Designing a Minibinder for a Bacterial Lumazine-Binding Protein

A proline, unusual among helix residues for its closed ring, sat in a short stretch of helix on the target, a bacterial lumazine-binding protein. Beside it lay strands rich in leucine, methionine and phenylalanine, and a loop bearing two glutamates. A 68-residue minibinder met this surface with its second and third helices.

Target sequence: MTDSEKEAVRKVIQNYIDGTYQGDAKLLRDCFHKNAVMNGYLEEQLLMGGPEPFFENIENNPSMAEGGAPYKGEIASIDVVGNVASVTLKETGFGGSMAFTDYFHLIKEAGQWKIISKTFTTE

Starting binder: NRATMERIEALFDQIRADPGSPEAKARLREASELTVQLQEVADEEELKIVRKFRTEIWYLFFLIGPAN

The predicted pose of the binder on its target:
């Protein structure tokens, strides 16, 4: 594993963080593989399926950046083995005060790293 | 499936009408449970509706807020 692959994976997750904050659904969609899943818990509400509902919510509502939310994303870990990767992201200040833990898995396909799974929970 | 969709939509309407209600989170939890159940038996056209329900759940979650 080279530092360049780890930095490429870090860039995908940074684009996810930036897209989430700025309300840039196009940037968000580009982070994800077309077959990606996004499963997790919003408190007690289980959501299963693809990521498009999240993108649509971001796209159809005022962005956190416009509202000045104190949103921060912190990449707690990156692990890359060959063409697959795992990333843990900690988000705080989401929508003002919400915190999330996100577990990402990524693949490298045709020279590009893409998220294939996000498993998440509110904290 | 139609009755389930109508129940989900009614729950969404109730949440939008009073997102500060002490019942709002329980209404959203019921809607999410019904949406997962519907997803398991839905046909292709119904899955398009289920996806819209999942989008609405994201929106309503933030409308209610974590302190409710």
């Amino acid at each position: 594993m080279t530092d360049s692959e780890k930095e490429a994976v870090r860039k995908v997750i940074q684009n996810y963080i930036d897209g989430t904050y700025q309300g840039d659904a196009k940037l968000l969609r580009d982070c994800f593989h077309k077959n990606a899943v996004m499963n997790g818990y919003l408190e007690e509400q289980l959501l299963m399926g693809g990521p498009e509902p999240f993108f649509e919510n971001i796209e159809n509502n005022p962005s956190m950046a416009e509202g000045g939310a104190p949103y921060k994303g912190e990449i707690a870990s990156i692990d890359v083995v060959g063409n697959v990767a795992s990333v843990t992201l900690k988000e705080t200040g989401f929508g003002g005060s919400m915190a999330f833990t996100d577990y990402f898995h990524l693949i490298k396909e045709a020279g590009q790293w893409k998220i294939i799974s996000k498993t998440f929970t509110t904290e | 499936n139609r009755a389930t969709m109508e129940r989900i939509e009614a729950l969404f309407d109730q949440i939008r009408a009073d997102p500060g209600s002490p019942e709002a989170k329980a209404r959203l939890r019921e809607a999410s449970e019904l949406t997962v159940q519907l997803q398991e038996v839905a046909d292709e056209e119904e899955l398009k509706i289920v996806r819209k329900f999942r989008t609405e759940i994201w929106y309503l979650f933030f409308l209610i807020g974590p302190a409710n």

All structures and binding outcomes below were computed, and none was measured. In each round, replacements were made in the best binder so far, called the parent sequence, and the variant was compared with it.

Round 1. R51I/W58Y/F61L/P66L altered the binder's third helix. R51 had rested on target E52 and P53, and W58 on target M38, L42, L47, P53, F54, N57 and F120. F61 had met target L42, E43, M98 and T122, and P66 had touched target M98. The modelled interaction got much weaker, and the parent sequence was kept. No reliable pose emerged. Shrinking two central aromatic side chains at once may have left too little nonpolar contact.

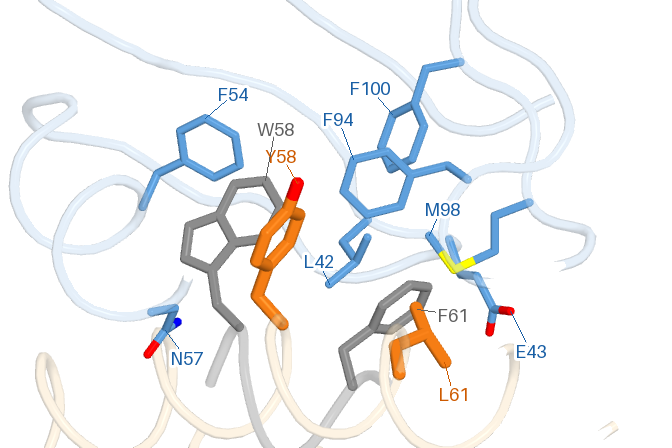
W58Y and F61L near target L42, F54, N57 and M98, with old side chains in gray, new ones in orange and target residues in blue. Dashes in these pictures mark polar contacts in a single prediction; the discussion ignores those that don't recur across predictions.

Round 2. In L28S/R29E/T55V/F62L, the outgoing L28 had leaned on target Q45, and R29 had formed a salt bridge with target E44. T55 had touched target P53 and hydrogen-bonded to target E56, while F62 had lain against target F94 and F100. The predicted effect was strongly negative, so the variant was dropped. Its placement was uncertain, but chemistry suggested two liabilities: glutamate would repel target E44, and valine lacks threonine's hydrogen-bonding hydroxyl.

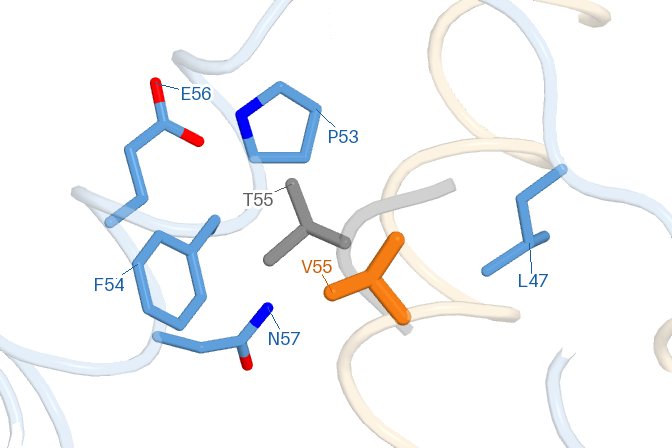
T55V beside target P53, E56 and N57.

Round 3. V36N/R51Q/W58Y replaced a second-helix valine that grazed target L46, along with the arginine and tryptophan flanking target P53. The combination was predicted to weaken binding and was not retained. Without a trustworthy model of the complex, the loss could not be traced to particular contacts.

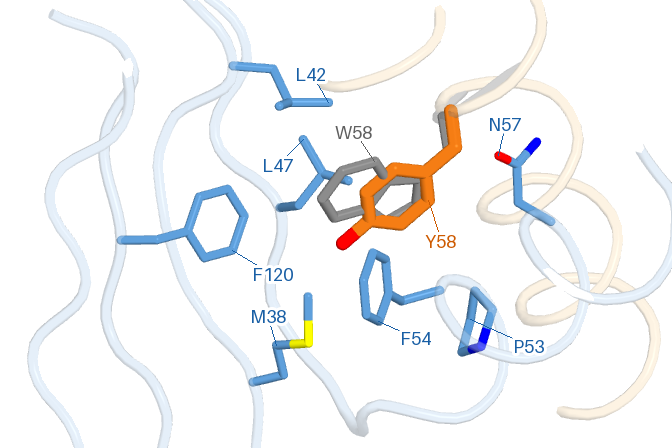
W58Y among target M38, L42, L47, F54 and F120.

Round 4. S32N/R51N/F61W changed a serine lying against target Q45, the arginine over target E52 and P53, and the phenylalanine between target L42 and M98. These replacements were predicted to destabilize the complex severely, and the parent sequence stood. The binder found no dependable pose. Tryptophan may have been too bulky for the space at binder position 61, although the other replacements could equally have contributed.

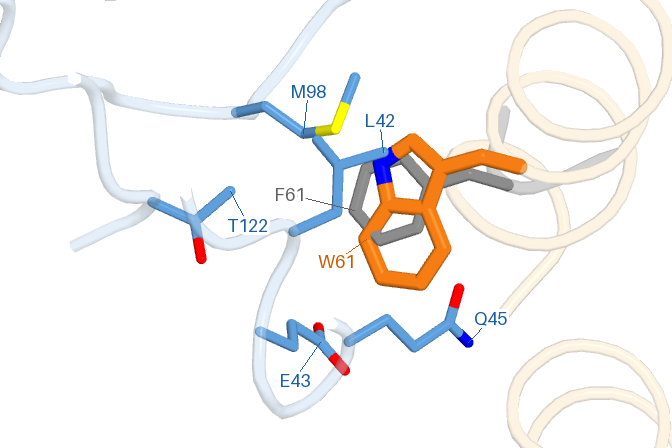
F61W near target L42, E43, M98 and T122.

Round 5. V36N/W58Y again exchanged the valine near target L46 and the tryptophan that reached target M38 and F120, this time leaving binder R51 alone. The modelled interaction got weaker, and the pair was set aside. N36 hydrogen-bonded to the backbone of target L46, and binder R29 gained contact with target Q45. Y58 kept most of the tryptophan's partners but reached neither M38 nor F120. Binder Q39 and R54 also lost their hydrogen bonds to the backbone of target M48 and G50, respectively. The losses apparently outweighed the gains.

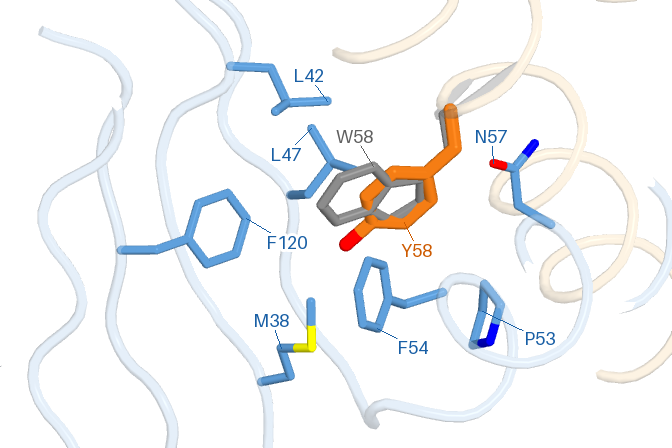
W58Y with target L42, L47, P53, M38 and F120.

Round 6. K25R/Q39M/R54H/F61M involved K25, salt-bridged to target E43; Q39 and R54, bonded to the backbone of target M48 and G50; and F61, set against target L42 and M98. The predicted effect was negative, leaving the parent sequence in place. No pose could be assigned with confidence. Methionine could not have reproduced the hydrogen bond of Q39, which was one possible cost among several.

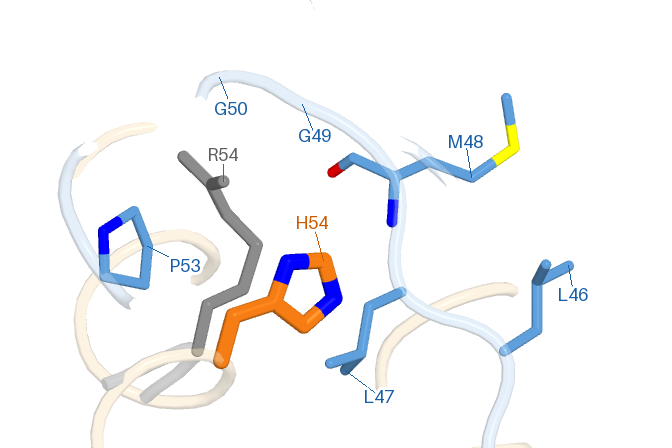
R54H near target L47, G49, G50 and P53.

Round 7. V36N/R54I replaced the valine beside target L46 and the arginine that touched target P53 and bonded to the backbone of target G50. This pair was predicted to strengthen binding and became the parent sequence. N36 again bonded to the backbone of target L46, while I54 nestled against target L47 and P53. Binder R51 drew away from target E52 and P53. Since V36N had also appeared in two rejected variants, isoleucine was the likelier source of the gain, perhaps because it covered two nonpolar side chains. Neither replacement was tested alone.

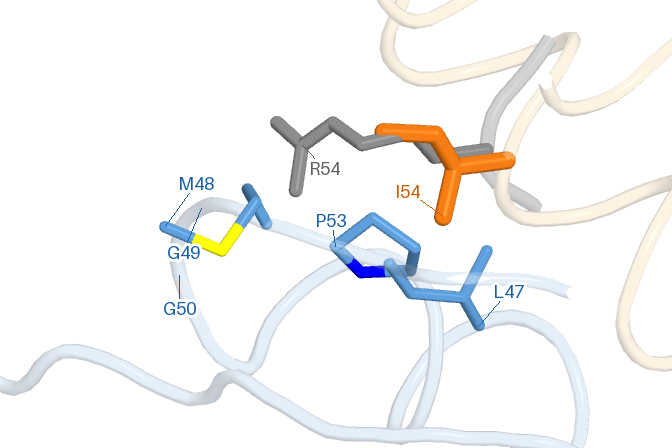
R54I beside target L47, G50 and P53.

Round 8. K25Q/R29L removed two positive charges from the second helix, which had paired with target E43 and E44, respectively. Predicted binding was essentially unchanged, and the parent sequence was retained. Q25 only brushed target E43 and Q45, whereas L29 lay against target E44 and Q45. Salt bridges exposed to water often contribute little, and the leucine's packing may have offset their loss.

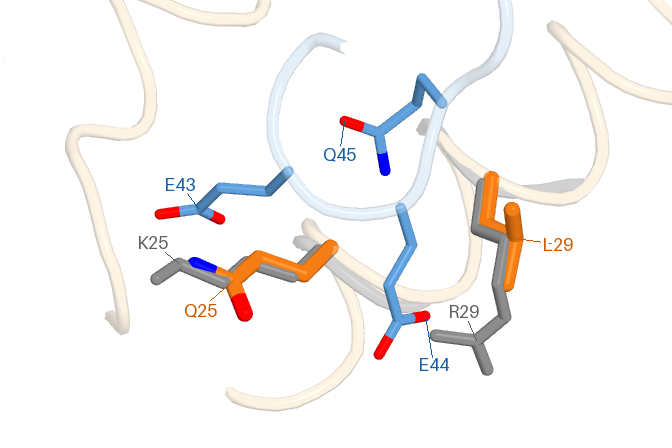
R29L and K25Q facing target E43, E44 and Q45.

Round 9. I54L/I57F/F61I/F62Q reshaped the nonpolar face of the third helix. Both isoleucines had touched target L47, with I54 also on target P53. F61 had spanned target L42, E43, M98 and T122, and F62 had met target F94 and F100. The modelled interaction got far weaker, and the variant was discarded. F57 stayed on target L47, but L54 lost it, and I61 fell short of target T122. Q62 lay against target F94 and M98, while binder W58 picked up target F94 and F100. A polar amide probably suited this greasy patch less well than an aromatic ring.

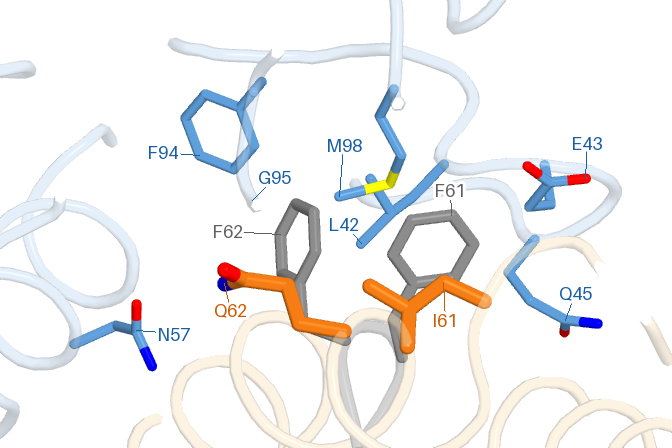
F61I and F62Q near target L42, E43, F94 and M98.

Round 10. N36L/Y59N/G65K replaced the asparagine bonded to the backbone of target L46, a tyrosine that skimmed target N57 and N61, and a glycine with no stable partner. The set was predicted to stabilize the complex and was carried forward. L36 lay across target L46 and M48, N59 hydrogen-bonded to both target asparagines, and K65 formed a salt bridge with target E43. Binder I57 also gained target Q45. Meanwhile, binder K25 gave up target E43, F61 lost target T122, and F62 lost target F100. Each new side chain matched its neighbors chemically, so all three may have helped.

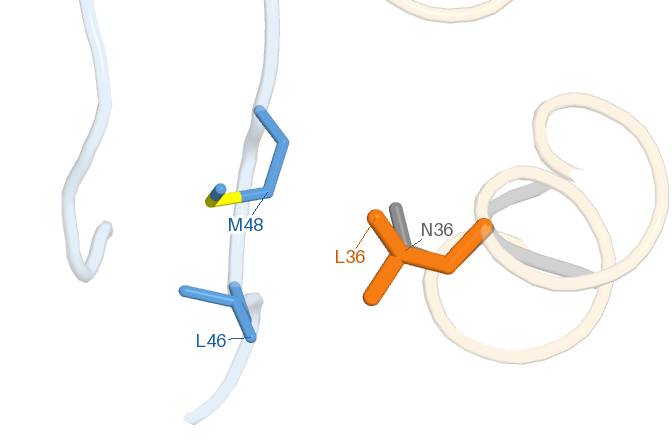
N36L beside target L46 and M48.

Round 11. L36N/R51Q/W58Y exchanged the leucine on target L46 and M48, an arginine now scarcely touching target P53, and the tryptophan extending to target M38 and F120. The predicted effect was negative, and the parent sequence remained. N36 recovered its bond to the backbone of target L46, and Q51 settled on target E52 and P53. Y58 again missed target M38 and F120, and binder I54 slipped off target L47. Reduced nonpolar contact was a plausible cause, though its source was unresolved.

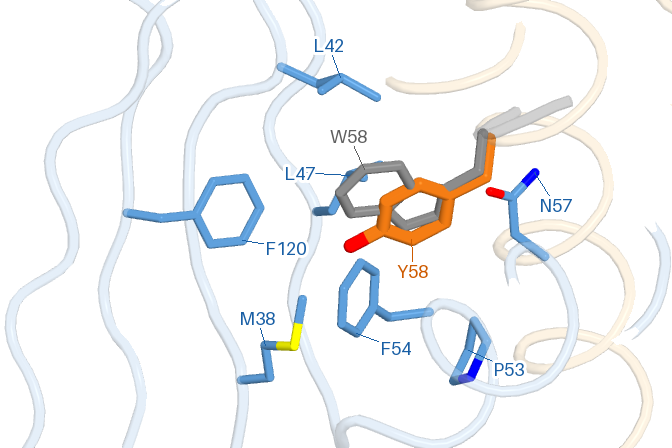
W58Y surrounded by target L42, L47, P53, F54 and N57.

Round 12. L36Q/F62L changed the leucine covering target L46 and M48 and the phenylalanine resting on target F94. The pair was predicted to weaken binding sharply and was rejected. Q36 touched target L46 and bonded to its backbone but lost M48. L62 met target M98 instead of F94. The drop exceeded that of round 11, which also had an amide at binder position 36, suggesting that the aromatic contact with target F94 mattered.

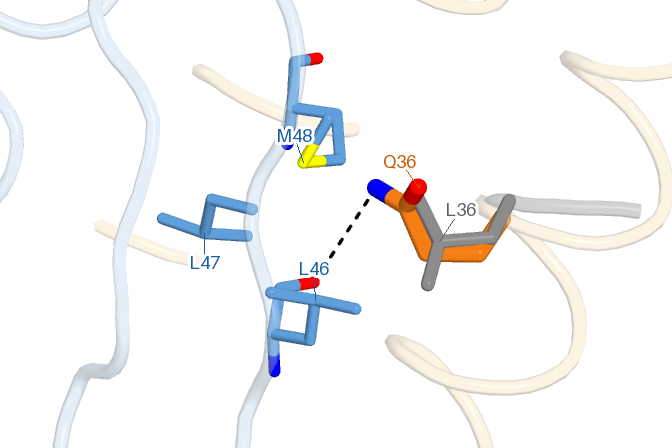
L36Q near target L46, L47 and M48.

Round 13. In L28V/Q39M/F61K/F62H, L28 had touched target Q45, and Q39 had bonded to the backbone of target M48. The two phenylalanines had together covered target L42, E43, F94 and M98. The modelled interaction got much weaker, so nothing was carried forward. No credible pose was obtained. Placing a charge and a polar ring against a largely hydrophobic surface was probably costly.

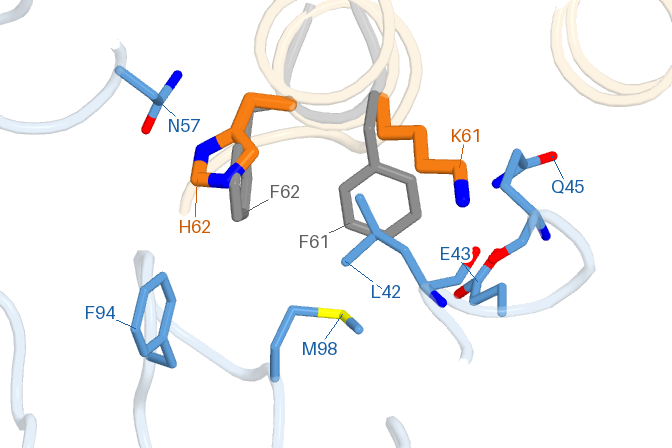
F61K and F62H near target L42, E43, F94 and M98, with the variant superimposed on the parent's pose.

Round 14. R29W/I54D/T55K replaced the arginine paired with target E44, the isoleucine on target L47 and P53, and the threonine bonded to target E56. The changes were predicted to destabilize the complex, and the parent sequence was kept. W29 and K55 still touched their predecessors' partners but lost the salt bridge and the hydrogen bond, respectively. Binder R51 regained target E52 and P53. D54 sat against target L47 and P53, where shielding a carboxylate from water would probably carry a penalty.

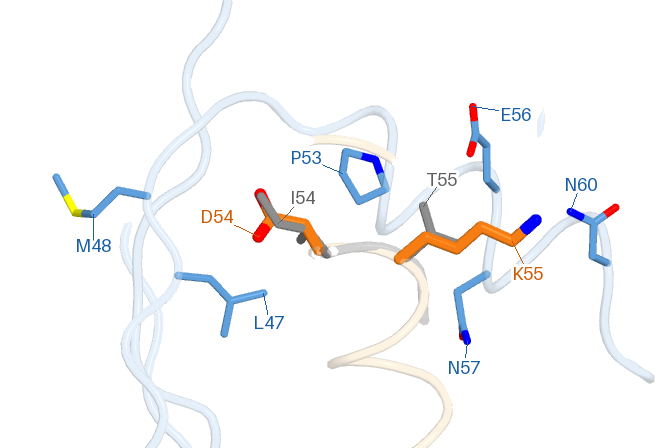
T55K and I54D near target L47, P53 and E56.

Round 15. K25N/L36N altered a lysine that by now only grazed target Q45 and the leucine on target L46 and M48. The predicted effect was negative, and the pair was not adopted. N25 remained peripheral, and N36 bonded to the backbone of target L46. Binder I54 lost target L47, and binder I57 lost target Q45. With so little changing at binder position 25, the result suggested that leucine's packing at position 36 was worth more than asparagine's hydrogen bond.

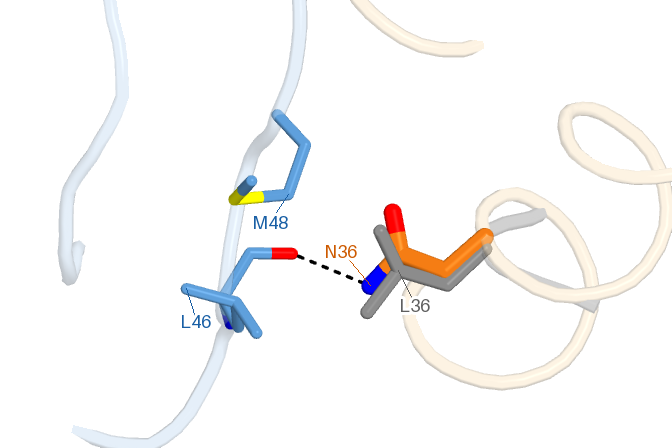
L36N alongside target L46 and M48.

Round 16. A26S/R51Q/W58Y/P66K replaced A26 and P66, neither then in steady contact with the target, together with the arginine brushing target P53 and the tryptophan reaching target M38 and F120. The modelled interaction got stronger, and the variant became the parent sequence. Q51 rested on target E52 and P53, while Y58 contacted target L42, L47, P53, F54 and N57. S26 and K66 found no stable partners. The contacts did not fully explain the gain. Unlike the earlier Y58 variants, this one had leucine at binder position 36, which may have supported the smaller ring's fit. Removing a proline might also have steadied the end of the third helix.

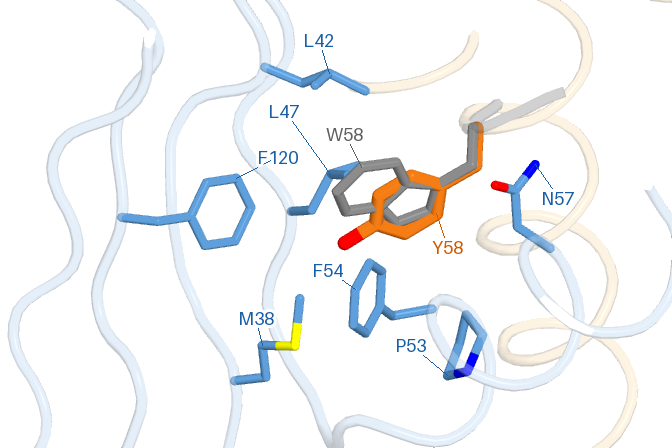
W58Y amid target L42, L47, P53, F54 and N57.

The round 16 design was the best overall, with a confidently modelled interface and far stronger predicted binding than the start. Relative to the starting binder, it carried A26S/V36L/R51Q/R54I/W58Y/Y59N/G65K/P66K.

Final binder: NRATMERIEALFDQIRADPGSPEAKSRLREASELTLQLQEVADEEELKIVQKFITEIYNLFFLIKKAN

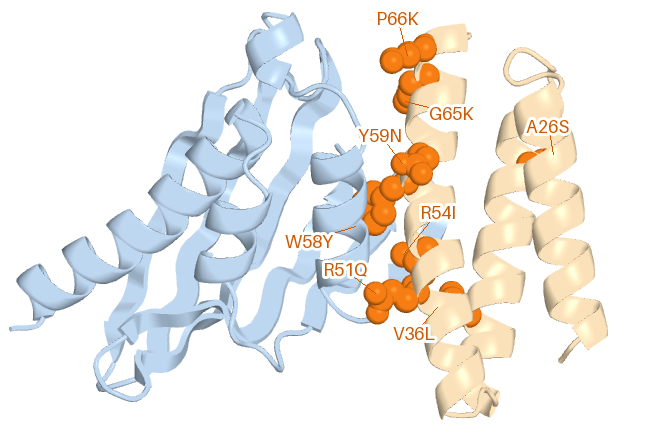
The whole final complex, with the target in pale blue, the binder in pale orange and side chains that differ from the start as orange spheres.

The predictions favored a nonpolar center: binder L36 on target L46 and M48, isoleucines at binder positions 54 and 57 on target L47, and an aromatic ring at position 58 among target L42, P53 and F54. Tyrosine served there in the final combination, although it was never shown to surpass tryptophan on its own. Binder F61 on target L42 and M98, and F62 on target F94, appeared best left intact, since every variant replacing either was predicted to bind more weakly, always with other changes present.

Around that center, the favored design offered matched polar partners. Binder Q39 bonded to the backbone of target M48, T55 to target E56, and N59 to target N57 and N61. Binder R29, K52 and K65 paired with target E44, E56 and E43, respectively, though the salt bridge from R29 seemed dispensable. The predictions argued against putting charged or polar groups at binder positions 54, 61 and 62, and against trading the leucine's packing at position 36 for a single hydrogen bond.